Q: The target is a DUF1858 domain-containing protein from Bacteroidota: MTMATCIITPKTTVADLLTDYPQLEELLINTAPVFVKLKNPILRRTIARVTTIAQAATIANLPVDALVNTLRKAVGQNAPESLNVDGPSYQTQQPSWYDPAVVVDTIDIAAMLDKGEQPVHEVLARLKYLAEGDILAIKAGFLPAPLIDKTLSLRFKHWVKADGKEAYTVYFTR

The starting binder is a nanobody: DVQLQESGGGLVQAGGSLRLSCAASGSIDDMALIGWWRQAPGKEREFVARIIAGNFPDLADSVKGRFTISIDSAENTLALQMNRLKPEDTAVYYCFAFLRRGYWGQGTQVTVSS

The predicted pose of the binder on its target:
Amino acid sequence: MTMATCIITPKTTVADLLTDYPQLEELLINTAPVFVKLKNPILRRTIARVTTIAQAATIANLPVDALVNTLRKAVGQNAPESLNVDGPSYQTQQPSWYDPAVVVDTIDIAAMLDKGEQPVHEVLARLKYLAEGDILAIKAGFLPAPLIDKTLSLRFKHWVKADGKEAYTVYFTR
Amino acid sequence: DVQLQESGGGLVQAGGSLRLSCAASGSIDDMALIGWWRQAPGKEREFVARIIAGNFPDLADSVKGRFTISIDSAENTLALQMNRLKPEDTAVYYCFAFLRRGYWGQGTQVTVSS
């Protein structure tokens, strides 16, 4: 049984979104009336395959980042609120195990998502073969909270490094 | 599961005001979407107002300038302030929240007499 999930971005299609998160259909319908069309299976199979979240936001007259963040929050992919209040849900201070010399691979998941690829499965597969003491780096334009949460359940350690506005590098080790 | 409980409905003269409240069992600040829909007799449920991702209030054109939606984080309630009410605002008003799935309240009746 795979636990891999689609990471939601502006370029995610509505079809891919609803394949991984069927519960989001109700959210979309209640976000804008244009999404009621998703109840029609024919329109869902045709329109949803070519409509990105960015395009859906435009159609709904919503800021793209507002819709993406709403969808992410609904499935637990939000920016970590704990970075600023009661301590982080994620490790944000550079840990003692970090050493740039042992970063053996870097996966740019933003580039993968721009190509329509689904990086979560590939990242988890790469982590499976990560040697003890080695570090895998993930570059993203958003905080990939569901990916990090999955790695915690698999007993990986992580470090979230903010590289600037909407730019993150997440490091993983055993 | 999230439980939603509306209050504040009632009968009001046209031009009057009402304030609806929705109490939630889960933290409203964690909801992906929370808002108000209404259903008049014989009509489909329609959007009134919502807050997306906790920060983006959005109101239906028919109520802009008359209604205000807000969250009281201390009380963990969603409010709808309804001013300059018209008879066409008569409906059952439902609170809706989305947290991993959607939840609807049981509704509160608002009746605006002319």
């Amino acid at each position: 049984m795979t636990m891999a999930t689609c990471i939601i971005t502006p370029k995610t299609t509505v079809a891919d979104l609803l394949t991984d998160y069927p519960q989001l259909e109700e959210l979309l319908i209640n976000t804008a009336p244009v999404f009621v069309k998703l109840k029609n299976p024919i329109l869902r199979r045709t329109i949803a395959r070519v409509t990105t979240i960015a395009q859906a936001a435009t159609i709904a007259n919503l800021p793209v980042d507002a819709l993406v963040n709403t969808l992410r929050k609904a499935v637990g992919q939000n920016a970590p609120e704990s970075l600023n209040v009661d301590g982080p849900s994620y490790q944000t201070q550079q840990p003692s195990w970090y050493d740039p010399a042992v970063v053996v691979d870097t996966i740019d998941i933003a580039a993968m998502l721009d190509k329509g690829e689904q990086p979560v499965h590939e990242v988890l597969a790469r982590l499976k073969y990560l040697a003890e003491g080695d570090i895998l780096a993930i570059k993203a334009g958003f905080l990939p909270a569901p990916l990090i949460d999955k790695t915690l359940s698999l007993r990986f350690k992580h470090w979230v490094k903010a590289d600037g506005k909407e730019a993150y590098t997440v490091y993983f080790t055993r | 599961d999230v439980q939603l409980q509306e209050s504040g409905g009632g009968l009001v003269q046209a031009g009057g005001s009402l304030r609806l409240s929705c109490a939630a069992s889960g933290s409203i600040d964690d909801m992906a979407l929370i808002g108000w829909w209404r259903q008049a007799p014989g009509k489909e449920r329609e959007f009134v107002a919502r807050i997306i991702a906790g920060n983006f209030p959005d109101l239906a054109d028919s109520v802009k300038g008359r209604f205000t939606i807000s969250i009281d984080s201390a009380e963990n309630t969603l409010a709808l302030q309804m001013n300059r009410l018209k008879p066409e605002d008569t409906a059952v008003y439902y609170c809706f929240a989305f947290l991993r799935r959607g939840y609807w309240g049981q509704g509160t009746q608002v009746t605006v007499s002319s």

Where does it sit?

A: On a mostly helical site, spanning target Gln23 to Thr31 and Leu62 to Gly76. Numbering is sequential along each chain, with no antibody scheme. Every structure and effect on binding here is computed, not measured.

Q: Binder Asp30, in CDR1, grazes target Lys73. Before I order Asp30 to Trp, does it hurt binding?

A: No, it is predicted to be essentially neutral, so the start remains the incumbent, the best so far. Trp also only grazes Lys73. Binder Met31 gains a backbone hydrogen bond to that lysine, without evident benefit.

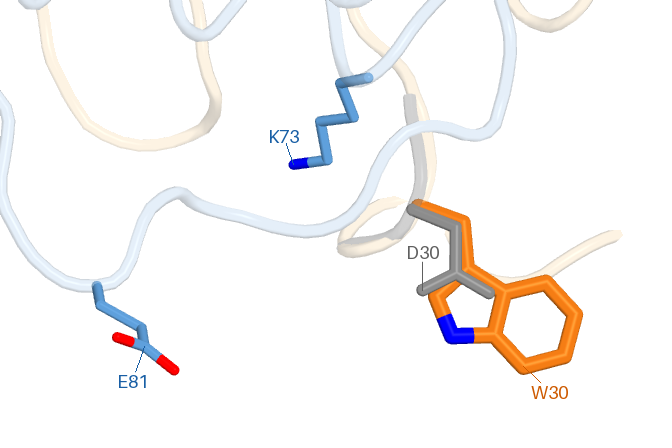
Asp30 to Trp near target Lys73 and Glu81, with the old side chain gray, the new one orange and target residues blue. Here and below, any dashes link polar atoms that lie close in one sampled model; the text goes by what most predictions agree on, which may be fewer bonds.

Q: Binder Phe98, in CDR3, lies against target Gln23, Leu24, Leu27 and Ala74. Is the target held less tightly after Phe98 to Lys?

A: Yes, less tightly, by prediction. No reliable pose emerges, but a charge probably suits this largely hydrophobic patch poorly.

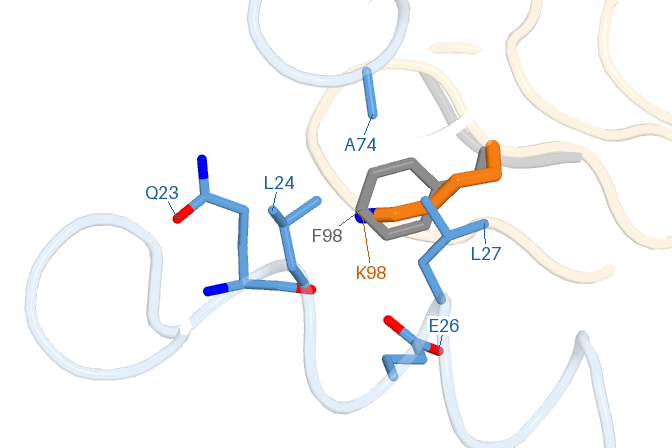
Phe98 to Lys, overlaid on the earlier pose, with target Gln23, Leu24, Glu26, Leu27 and Ala74.

Q: Binder Phe96, in CDR3, rests on target Glu26 and Asn30. What would you expect from Phe96 to His?

A: Expect weaker binding. The new contacts are uncertain; a smaller, more polar ring may cover those side chains less well.

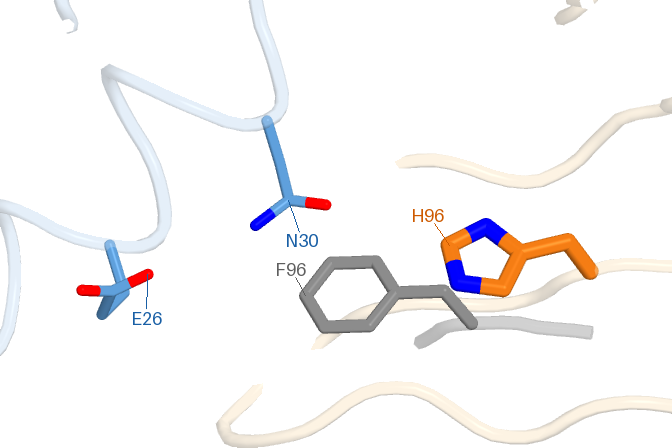
Phe96 to His beside target Glu26 and Asn30.

Q: Binder Ala32, in CDR1, touches target Thr70, Lys73 and Ala74. Ala32 to Pro would impair recognition: true?

A: True, in the prediction. There is no dependable pose, but proline may crowd the target helix or distort the binder loop.

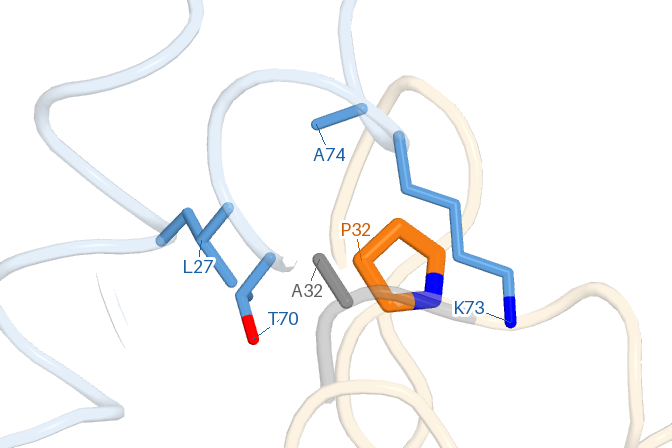
Ala32 to Pro among target Leu27, Thr70, Lys73 and Ala74.

Q: Binder Ile52, in CDR2, contacts target Leu62 and Thr70, while binder Phe98 covers the patch around target Leu27. Evaluate Ile52 to Asp with Phe98 to Tyr: better, worse or equivalent?

A: A worse predicted binder, with no clear placement. Burying either the carboxylate or the hydroxyl could be costly, and this trial cannot separate them.

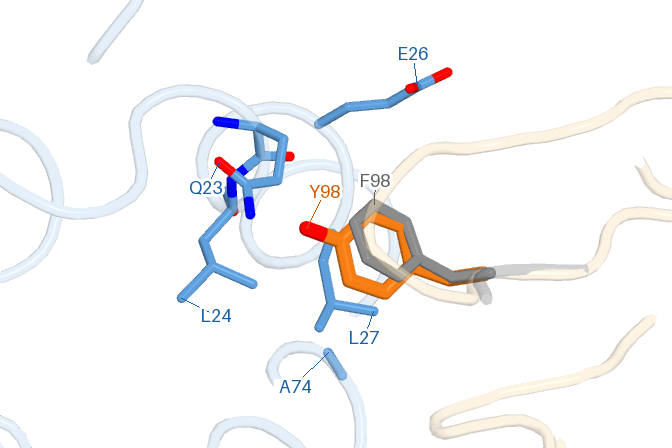
Phe98 to Tyr, overlaid on the earlier pose, near target Gln23, Leu24, Leu27 and Ala74.

Q: On that same patch, what is the expected effect of binder Phe98 to Leu alone?

A: It is expected to diminish binding. The pose is unresolved, but hydrophobicity alone seems insufficient; the broad, flat ring may matter.

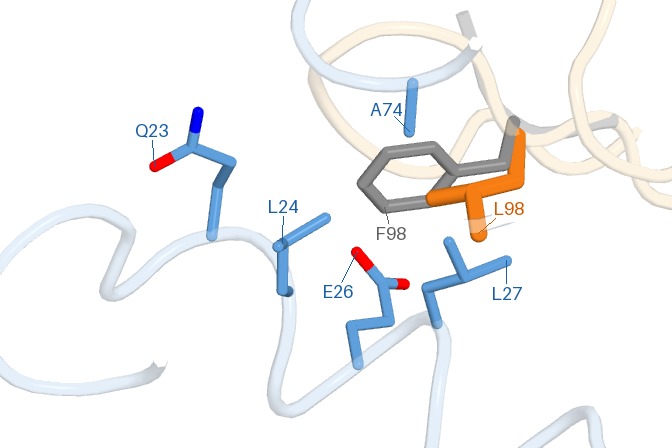
Phe98 to Leu, overlaid on the earlier pose, near target Gln23, Leu24, Leu27 and Ala74.

Q: Binder Phe56, in CDR2, leans on target Pro63 and Ala66. Before I order Phe56 to Tyr, does it hurt?

A: No, it helps predicted binding and joins the incumbent. Tyr meets target Leu62 and Pro63, and binder Met31 gains a backbone hydrogen bond to target Lys73. The shifted ring may fit this target loop better; no hydrogen bond from its hydroxyl to the target appears.

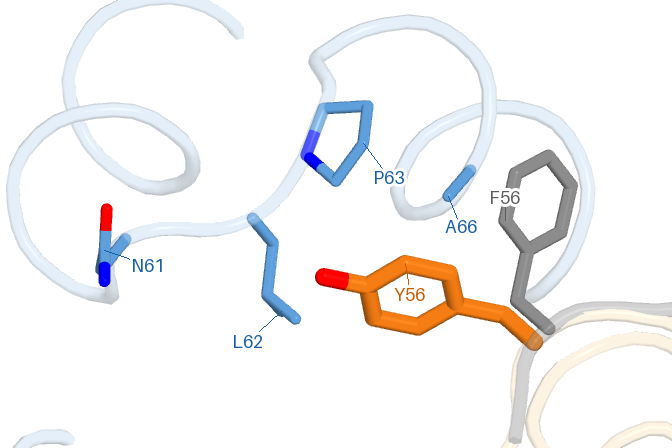
Phe56 to Tyr beside target Asn61, Leu62, Pro63 and Ala66.

Q: Binder Phe98 occupies its hydrophobic patch, and its CDR3 neighbor Arg100 brushes target Gln23, Ala74, Val75 and Gly76. Is binding less tight after Phe98 to Val with Arg100 to Leu?

A: Yes, far less tight as modelled, with no trustworthy pose. Valine probably underfills the patch, though losing the arginine may contribute.

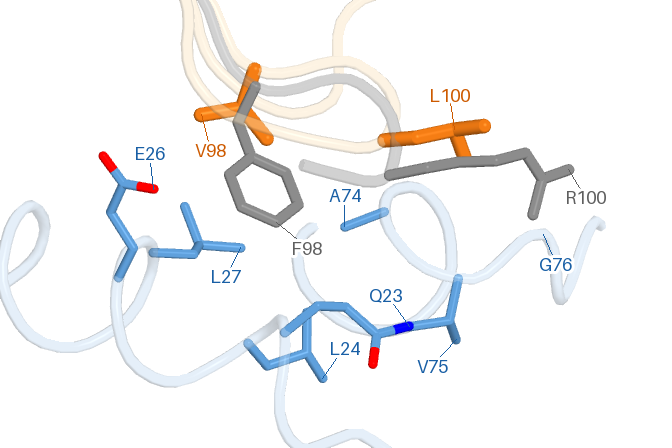
Phe98 to Val and Arg100 to Leu near target Gln23, Leu27, Ala74, Val75 and Gly76.

Q: Binder Tyr56 meets target Leu62 and Pro63, and binder Phe98 covers target Leu27 and its surroundings. What would you expect from Tyr56 to Leu with Phe98 to Trp?

A: Expect weaker binding. The geometry is uncertain: Trp could be too bulky, Leu could miss the ring's contacts, or both.

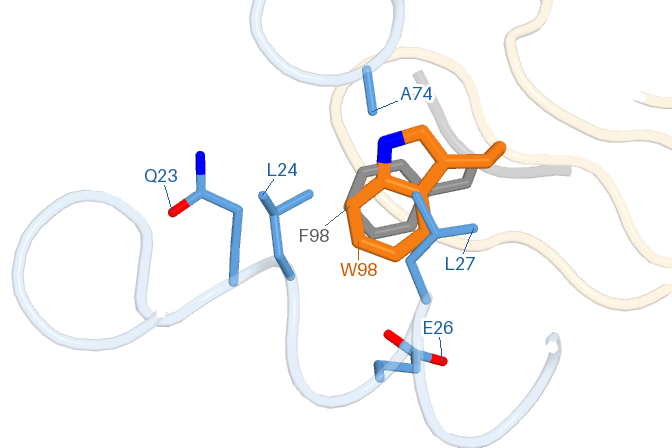
Phe98 to Trp near target Gln23, Leu24, Leu27 and Ala74.

Q: Binder Arg50, in CDR2, touches target Thr31 and hydrogen-bonds to the target backbone at Asn30 and Thr31. The backbone of binder Gly102, in CDR3, bonds to target Glu26. Arg50 to Asn with Gly102 to Phe would impair recognition: true?

A: True, and the predicted loss is large. No convincing pose results. Asn may be too short to reach, and Phe may strain a backbone shape that glycine allows.

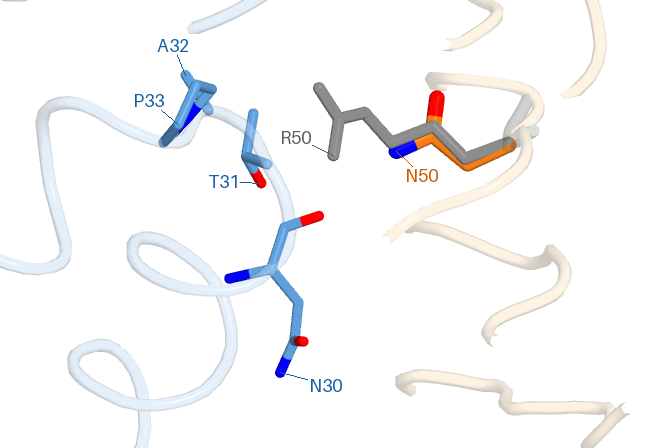
Arg50 to Asn, overlaid on the earlier pose, with target Asn30, Thr31, Ala32 and Pro33.

Q: Binder Leu33, in CDR1, nestles against target Leu27 and Thr31. Is Leu33 to Ala better, worse or equivalent?

A: A far worse binder, by computation. Its placement is unclear, but trimming leucine to a methyl group plausibly leaves a cavity in the interface.

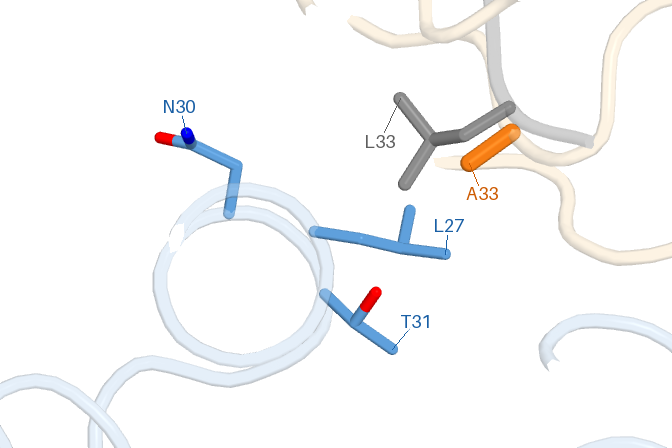
Leu33 to Ala beside target Leu27, Asn30 and Thr31.

Q: In the incumbent, binder Ile52 touches target Thr70. What is the expected effect of Ile52 to Leu?

A: It is expected to enhance binding, and is kept alongside Tyr56. Leu reaches target Leu62 as well as Thr70, although binder Phe98 loses touch with target Leu24. Moving the side chain's branch outward probably improves the fit at unchanged size.

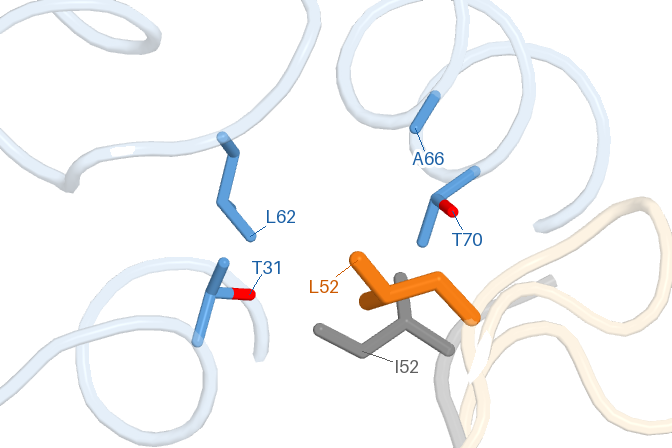
Ile52 to Leu among target Thr31, Leu62, Ala66 and Thr70.

Q: Binder Met31, in CDR1, hydrogen-bonds through its backbone to target Lys73, while binder Arg50 rests on target Thr31 and bonds to its backbone. Before I order Met31 to Val with Arg50 to Val, does the pair hurt?

A: Yes, predicted binding suffers greatly, and no pose is reliable. Valine at 50 cannot make arginine's hydrogen bond, a plausible cause, though the change at 31 may also disturb CDR1.

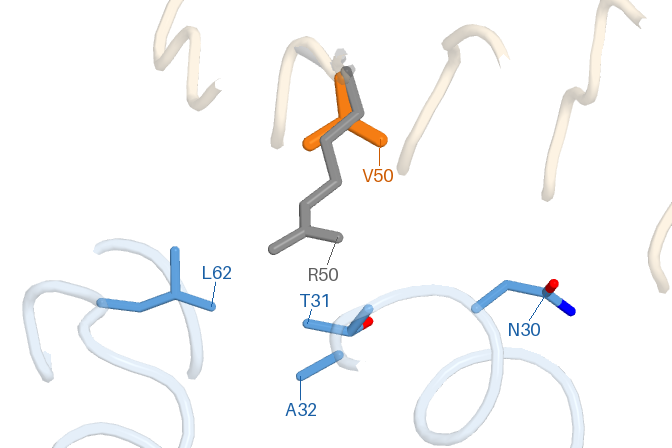
Arg50 to Val, overlaid on the earlier pose, with target Asn30, Thr31, Ala32 and Leu62.

Q: In the binder's CDR2, Pro57 makes no lasting target contact and Asp58 lies against target Leu62. Is the target bound less tightly after Pro57 to Ile with Asp58 to Ala?

A: No, more tightly as modelled, and both mutations enter the incumbent. Neither new residue steadily touches the target. Binder Leu33, Leu52 and Phe96 gain contacts with target Asn30, Thr31 and Glu26, respectively. Binder Met31 loses its bond to target Lys73, and binder Arg50 and Ala53 stop packing against target Thr31 and Asn69. The loop may resettle without the proline or the charge, but the contacts give no clear explanation, and neither mutation can be credited alone.

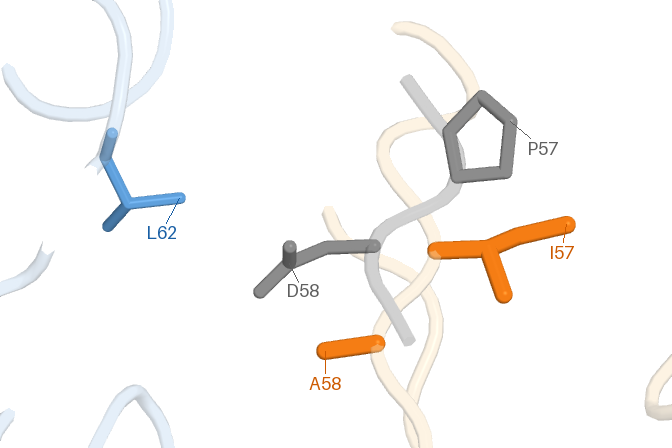
Pro57 to Ile and Asp58 to Ala, with target Leu62.

Q: Binder Arg50 still hydrogen-bonds to the backbone of target Thr31. What would you expect from Arg50 to Ile?

A: Expect weaker binding, so Arg stays. Ile lies against Thr31 without the hydrogen bond. Binder Met31 and Ala53 gain backbone bonds to target Lys73 and Thr70, and Ala53 meets target Asn69, but the contacts just gained by binder Leu33, Leu52 and Phe96 vanish. Arginine's long polar reach probably helps position the binder.

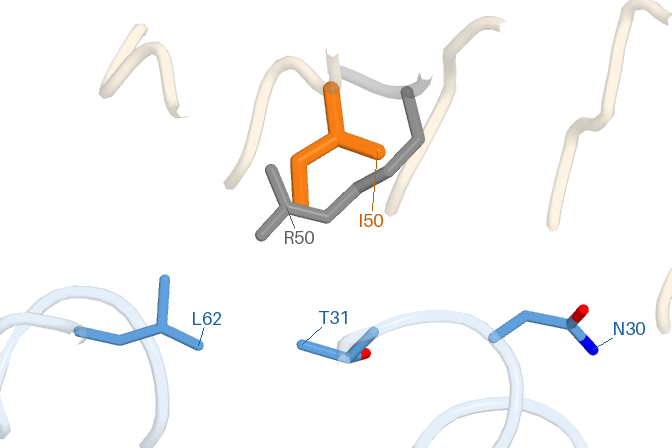
Arg50 to Ile near target Asn30, Thr31 and Leu62.

Q: Which design is best overall?

A: The one carrying Phe56 to Tyr, Ile52 to Leu, Pro57 to Ile and Asp58 to Ala: DVQLQESGGGLVQAGGSLRLSCAASGSIDDMALIGWWRQAPGKEREFVARILAGNYIALADSVKGRFTISIDSAENTLALQMNRLKPEDTAVYYCFAFLRRGYWGQGTQVTVSS

It is predicted to bind far better than the start, with moderate confidence in its interface.

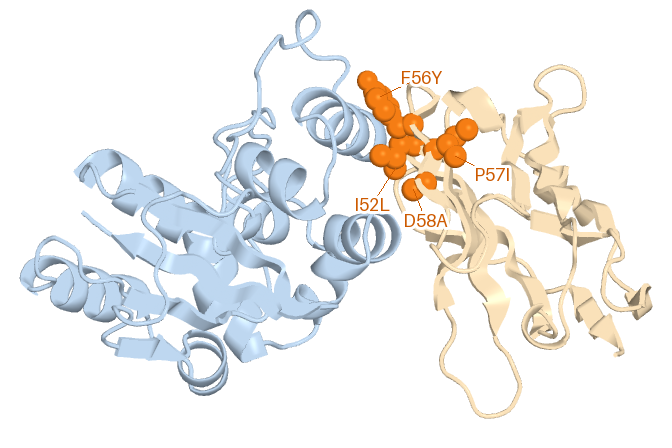
The final complex, with the target pale blue, the binder pale orange and the changed side chains as orange spheres.

Q: What does this target want from a binder?

A: The predictions favor hydrophobic cover over target Leu27 from binder Leu33 and Phe98, with Phe96 against target Glu26 and Asn30, and small Ala32 against the helix around target Thr70. In the binder's CDR2, they favor Arg50 bonding to the backbone of target Thr31, Leu at 52, Tyr at 56 beside target Pro63, and Ile57 with Ala58 as a pair.

They argue against shrinking binder Leu33, putting proline at 32 or histidine at 96, and replacing Arg50 or Phe98. Binder Arg100 and Gly102 both hydrogen-bond to the target in the final model and seem worth keeping, though no trial changes either alone.